Client: The target is the protein-export chaperone SecB from Bacteroidota: MTQNVGKQENLRFDGVKFYAVHFDILGEPAENTDINLDVTPKVFYHSETKFDIVYDVELTASDVFKINIRSVGYFELSQEILKNINIKKQLINTNAPAIAFPYIRSFISAFTANLGTIPSLTIPTHFFKGELEEFND

The starting minibinder is: QEEEDEAVELEDASGLSFEEKVARARELLARLKVRQARGEFDEHVSDIEEAYEEAVEDEDEEKLEQIIFFQQYLLNQ

Predicted structure:
Amino acid sequence: MTQNVGKQENLRFDGVKFYAVHFDILGEPAENTDINLDVTPKVFYHSETKFDIVYDVELTASDVFKINIRSVGYFELSQEILKNINIKKQLINTNAPAIAFPYIRSFISAFTANLGTIPSLTIPTHFFKGELEEFND
Amino acid sequence: QEEEDEAVELEDASGLSFEEKVARARELLARLKVRQARGEFDEHVSDIEEAYEEAVEDEDEEKLEQIIFFQQYLLNQ
Repeated sequence: MTQNVGKQENLRFDGVKFYAVHFDILGEPAENTDINLDVTPKVFYHSETKFDIVYDVELTASDVFKINIRSVGYFELSQEILKNINIKKQLINTNAPAIAFPYIRSFISAFTANLGTIPSLTIPTHFFKGELEEFND
Repeated sequence: QEEEDEAVELEDASGLSFEEKVARARELLARLKVRQARGEFDEHVSDIEEAYEEAVEDEDEEKLEQIIFFQQYLLNQ
């Protein structure tokens, strides 16, 4: 008899959805156009076990373009992990954002690649430190 | 393989020295790369490796602790 010993599911990822995508062409590209990136994850709690990671991403090139994206990753903790506050905090503040981030990166790369007016953009890897700000908007 | 599926505890690495954190993260990264070759964790392994290299260069112990914890989580999937 074979058992799958040692695997645990303390945090379940239930997918990412994109709720708003805005792209504005502001002007013509110039040489040496700088691109600015602002990525802000926040947490929204539904219950002791269910929470969302809300990502707001802004990509701007001054006077050339602006991209705003809001996406939401859906997560659920196991009941057992609630007893261990330190592990719970790390799952919420470190692991959940890290799990969702590649989906956002992939979306931006594909989205910008298909615009035809700017080159494809790939945002850099981020690991966020500290406790996430709560989403209240 | 059972050896590759060995259980990994979710533990806080804050008690390790810097050198121990580097060695631990490197060991876990090697294990992740084995499973990546089978099609698991594709983008995560690359993200972790990049973050690991930066954390070692910067001697960022807090970042190494985050990396170790995430690696432990992935290996338990």

Consultant: Every structure and binding outcome here is predicted, and none is measured.

Client: Does the binder with A7V hold the target less or more tightly than the starting design?

Consultant: About equally, by prediction. The binder's A7, in a loop, rests against the target's G6, whereas valine finds no lasting contact. A backbone hydrogen bond from binder N76 to target Q8 also goes. Neither loss seems costly, and the starting sequence remains the working design.

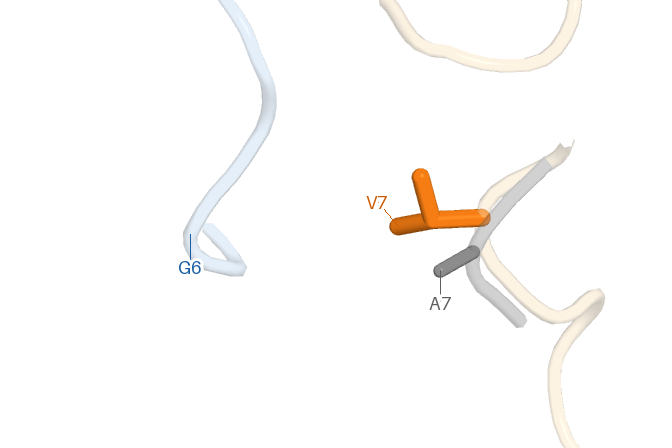
A7V near the target's G6, with the old side chain gray, the new one orange and target residues blue. Dashes in these pictures mark polar contacts in a single prediction; the discussion ignores those that don't recur across predictions.

Client: Compare H44G/D47Q with the working design: which binds more tightly?

Consultant: The working design is predicted to, and the variant has no reliable docking. In the binder's helix 2, H44 lies against target I99 and P102, while D47 forms a salt bridge with target R105 and a hydrogen bond with T125. Glycine removes the ring and glutamine the charge. Either could be responsible, and both are dropped.

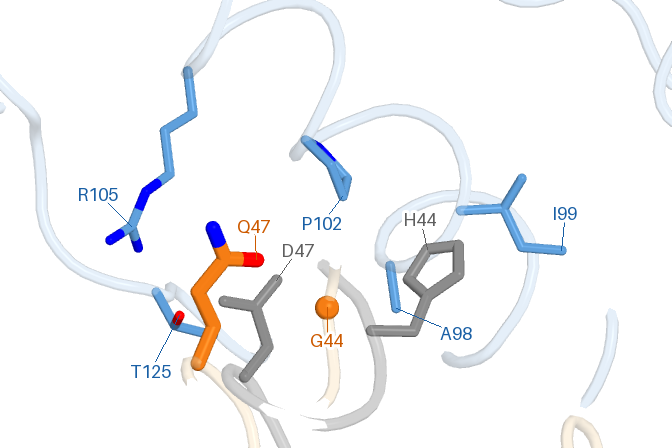
H44G/D47Q with the target's I99, P102, R105 and T125.

Client: Should Y73A go into affinity maturation?

Consultant: No; it is predicted to undermine binding. Y73, in the binder's helix 3, nestles among target L11, L91, N95 and I99 and hydrogen-bonds to the L11 backbone. Alanine can neither fill that space nor offer a hydroxyl, which probably explains why no convincing complex emerges.

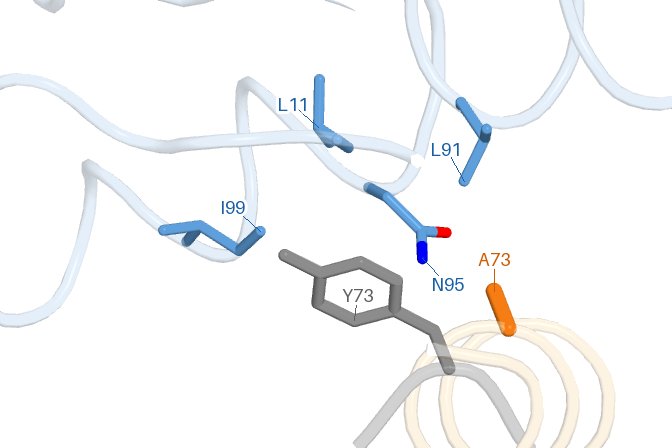
Y73A with the target's L11, L91, N95 and I99.

Client: Weaker or stronger: the binder with K63I?

Consultant: Stronger, in the prediction. The binder's K63, in helix 3, only grazes target K129, another positive residue. Isoleucine sits against both F127 and K129, so a hydrophobic side chain seems to suit the aromatic ring and the lysine's carbon stem. Binder E62 also gains a hydrogen bond to the backbone of target G130, though the N76 bond to target Q8 is lost. K63I joins the working design.

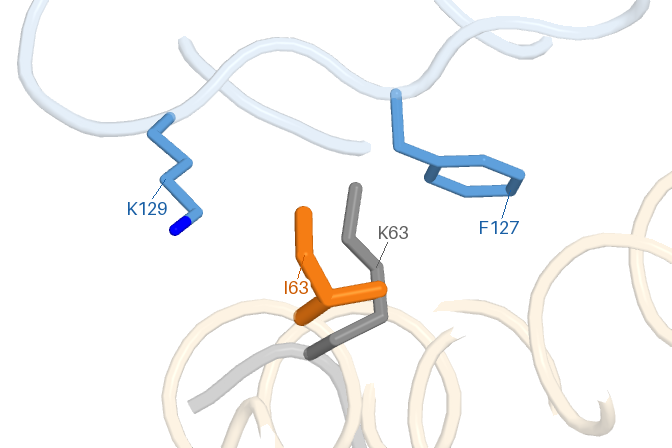
K63I with the target's F127 and K129.

Client: Does E43D/Q77E bind less or more tightly than the working design?

Consultant: Less tightly, the predictions say, with no dependable placement on the target. Binder E43, in helix 2, touches target P102 and pairs with R105, and the shorter aspartate may not reach. The binder's terminal Q77 only brushes target K7 and Q8. The effects cannot be separated, and neither mutation is kept.

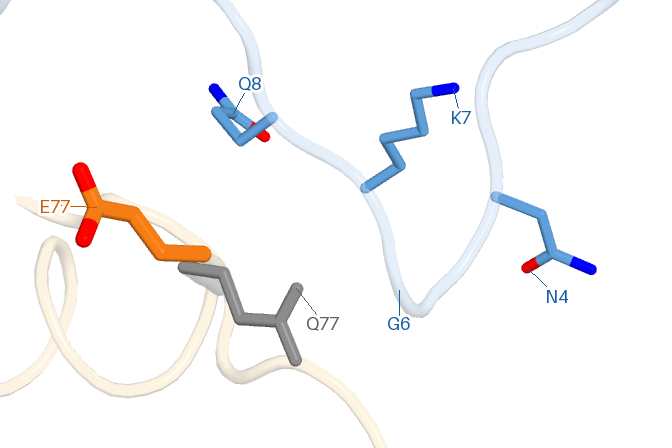
Q77E with the target's G6, K7 and Q8.

Client: Which binds more tightly, E6R/E43L/H44K/D47S or the working design?

Consultant: The working design, by a wide predicted margin. Binder E6 is a loop residue with no regular partner, but the other mutations remove both salt bridges to target R105 and swap the ring against I99 and P102 for a positive charge. That plausibly spoils the fit of helix 2, although the variant docks too uncertainly to show how. All are discarded.

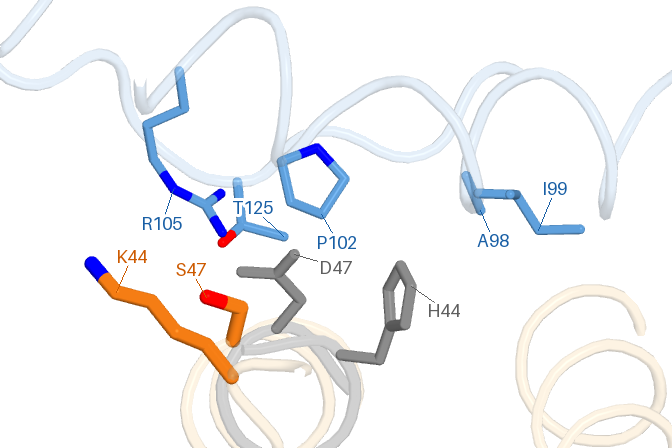
H44K/D47S laid onto the earlier design's pose, with the target's I99, P102, R105 and T125.

Client: Should Q66K be carried forward?

Consultant: Yes; it is predicted to boost binding. In helix 3, the binder's Q66 touches target T94 and hydrogen-bonds to the F128 backbone. Lysine keeps both, adds hydrogen bonds to T94 and the G130 backbone, and lies along F128 and K129. Its long stem and amino tip appear well matched to a loop that offers backbone oxygens. The working design takes it on.

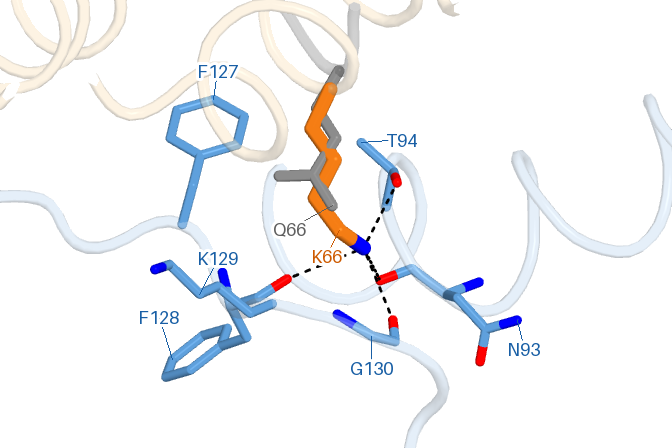
Q66K with the target's T94, F128, K129 and G130.

Client: Is the binder weaker or stronger with E59G?

Consultant: Neither, as modelled. This binder loop position makes no sustained contact with the target as glutamate or as glycine, so there is little to gain or lose. E59 stays.

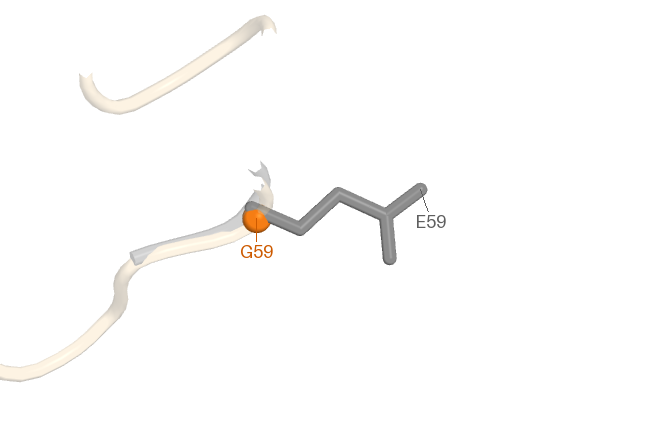
E59G, with no target residue close enough to be drawn.

Client: Does H44W/A51R/F70S/Y73W bind less or more tightly than the working design?

Consultant: Far less tightly, by prediction, and no trustworthy pose remains. Binder F70, in helix 3, covers target N95, A98, I99 and F127, which serine is too small to do. Arginine puts bulk and charge where binder A51, in helix 2, meets target F127. The tryptophans may crowd the sites that H44 and Y73 occupy. No single mutation can be blamed, and none is kept.

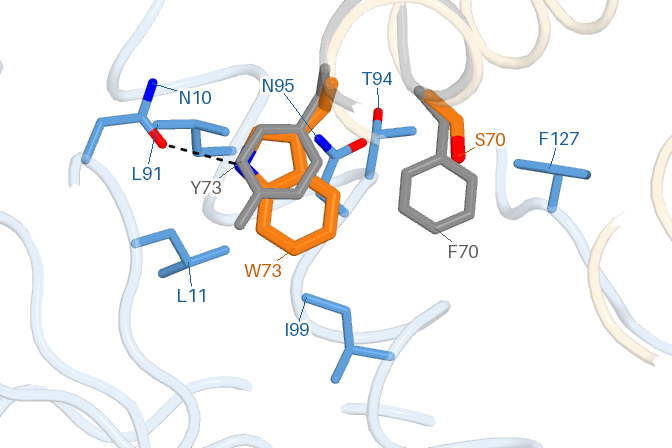
F70S/Y73W with the target's L11, L91, N95, I99 and F127.

Client: Set E50Q/F69G against the working design: which binds more tightly?

Consultant: The variant is predicted to. Binder position 50, in helix 2, only skims target T125 before and after. F69, in helix 3, presses on target Q90, L91 and N95, while glycine hardly reaches Q90 and N95. However, the backbone of binder K66 gains a hydrogen bond to target Q90. Removing the ring may let the helix settle more comfortably, though the credit belongs to the pair. Both enter the working design.

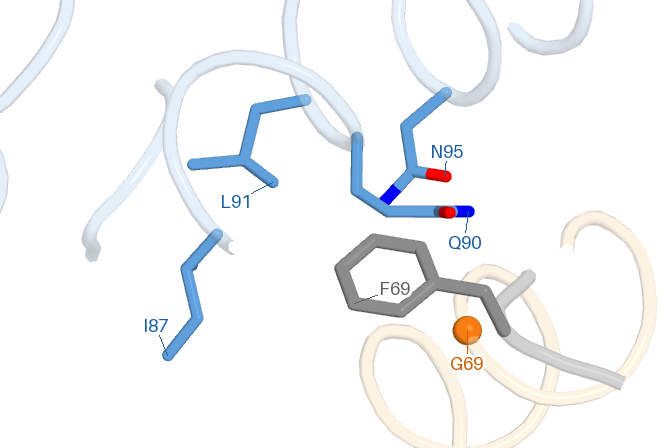
F69G with the target's Q90, L91 and N95.

Client: Is D47E worth including?

Consultant: No; it is predicted to undermine binding severely. Like the binder's aspartate, glutamate pairs with target R105 and hydrogen-bonds to T125. Elsewhere, binder I67 gains contact with target F127, and the backbone bond to target Q90 shifts from binder K66 to G69. The extra carbon may nudge the binder out of position, but these contacts do not explain so large a drop.

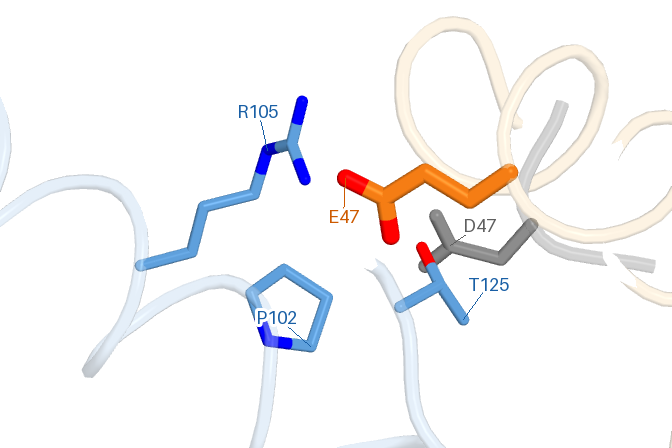
D47E with the target's P102, R105 and T125.

Client: Weaker or stronger with E3L/A7P/E9P/L10I?

Consultant: Stronger, in the model. All lie in the binder's N-terminal loop, and none of the old residues holds a stable contact in the working design. Now binder P7 rests on target G6 and binder I10 on target I87, while L3 and P9 stay free. The prolines may stiffen the loop and help present these contacts. The mutations are adopted together, with their individual shares unknown.

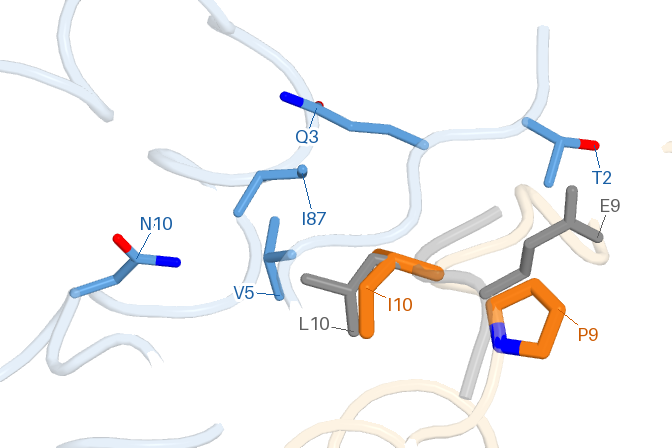
E9P/L10I with the target's V5, N10 and I87.

Client: Does E65R bind less or more tightly than the working design?

Consultant: The prediction is about level. Either side chain at this spot in the binder's helix 3 makes only glancing contact with target Q90, which may be why reversing the charge matters so little. E65 is retained.

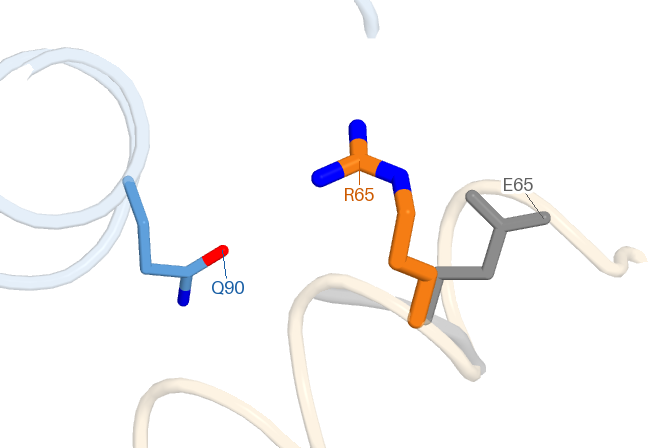
E65R with the target's Q90.

Client: Between D60E and the working design, which binds more tightly?

Consultant: The working design is expected to. Both acids form a salt bridge from this binder loop to target K129, but the variant loses the hydrogen bond between binder D47 and target T125. The longer side chain might shift the binder slightly, though that link is uncertain. D60 stays.

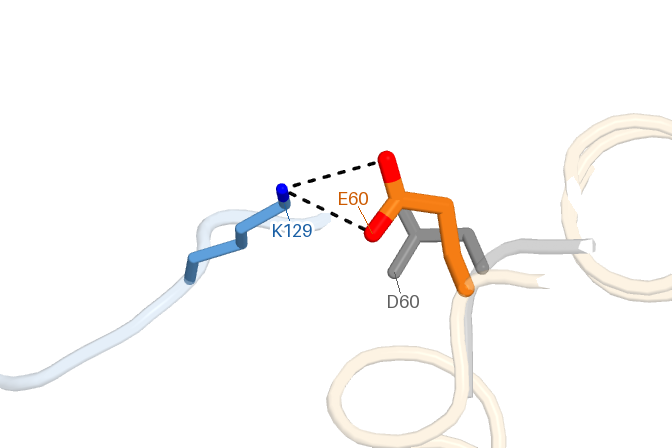
D60E with the target's K129.

Client: Should E62K go forward?

Consultant: No; predicted binding falls sharply. Binder E62, in helix 3, lies against target K129 and hydrogen-bonds to the G130 backbone. Lysine does neither, and binder K66 also loses its hold on target F128. A positive charge near both target K129 and binder K66 probably unsettles this part of the interface.

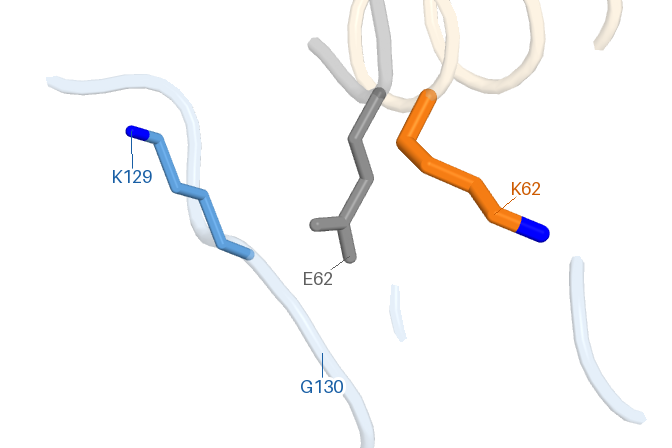
E62K with the target's K129 and G130.

Client: Weaker or stronger: the binder with G69I?

Consultant: Much weaker, by prediction, so glycine stays. Where binder G69 scarcely meets the target, isoleucine contacts I87, Q90 and T94. Yet binder K66 loses its backbone bond to target Q90, and binder Y73 loses contact with target L91. That backbone bond was also absent with phenylalanine here, which suggests that bulk at position 69 costs its neighbors more than it contributes.

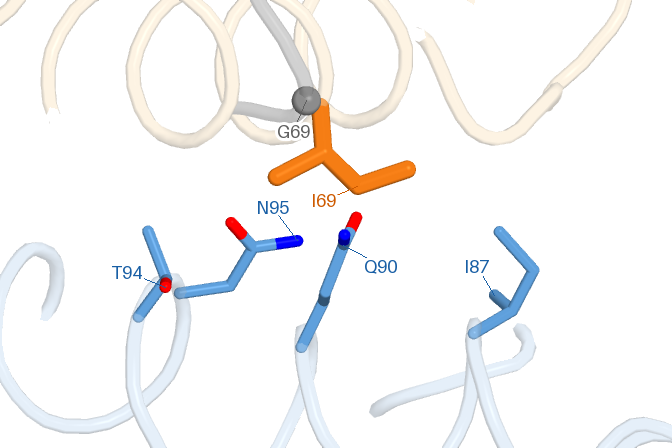
G69I with the target's I87, Q90 and T94.

Client: Does R35Q bind less or more tightly than the working design?

Consultant: Less tightly, according to the prediction. Binder R35, in helix 1, sits near the target's similarly charged K7, and glutamine has no persistent target contact. Removing a likely repulsion would ordinarily help, so the contacts leave this result unexplained. R35 is kept.

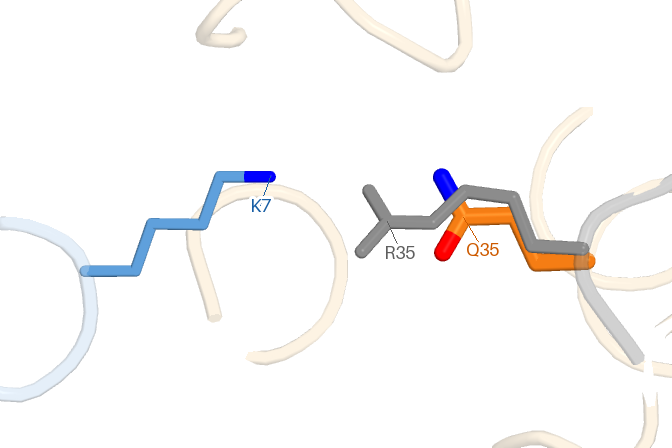
R35Q with the target's K7.

Client: Which design comes out best overall?

Consultant: The one carrying E3L/A7P/E9P/L10I/E50Q/K63I/Q66K/F69G. It is predicted to bind far better than the starting design, with a confidently modelled interface. Its sequence is: QELEDEPVPIEDASGLSFEEKVARARELLARLKVRQARGEFDEHVSDIEQAYEEAVEDEDEEILEKIIGFQQYLLNQ

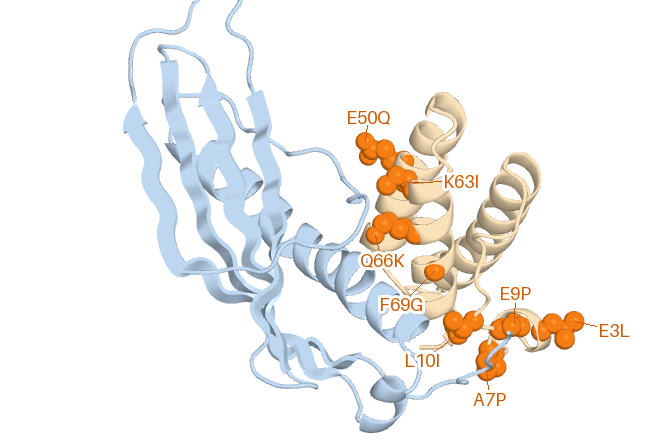
The final complex, with the target pale blue, the binder pale orange and side chains that differ from the start as orange spheres.

Client: What does this target want from a binder?

Consultant: The predictions favor an aromatic center, with binder Y73 reaching target L11 and L91, and F70 covering A98, I99 and F127. Binder H44 meets target I99 and P102, and acids at binder 43 and 47 face target R105, with aspartate strongly preferred over glutamate at 47. Support for 43, 44 and 70 comes from their contacts and from combined mutations only.

Around the target's F127 to G130 loop, they favor hydrophobic isoleucine at binder 63, lysine at 66 to bond with the backbone, and D60 and E62 beside target K129. Position 69 does best as glycine among the residues tried, and the N-terminal loop benefits from the set that includes P7 and I10. Binder 59 and 65 appear tolerant.

The predictions argue against bulk at 69, a positive charge at 62, alanine at 73, glutamine at 35, and lengthening the aspartates at 47 and 60, even though their salt bridges survive.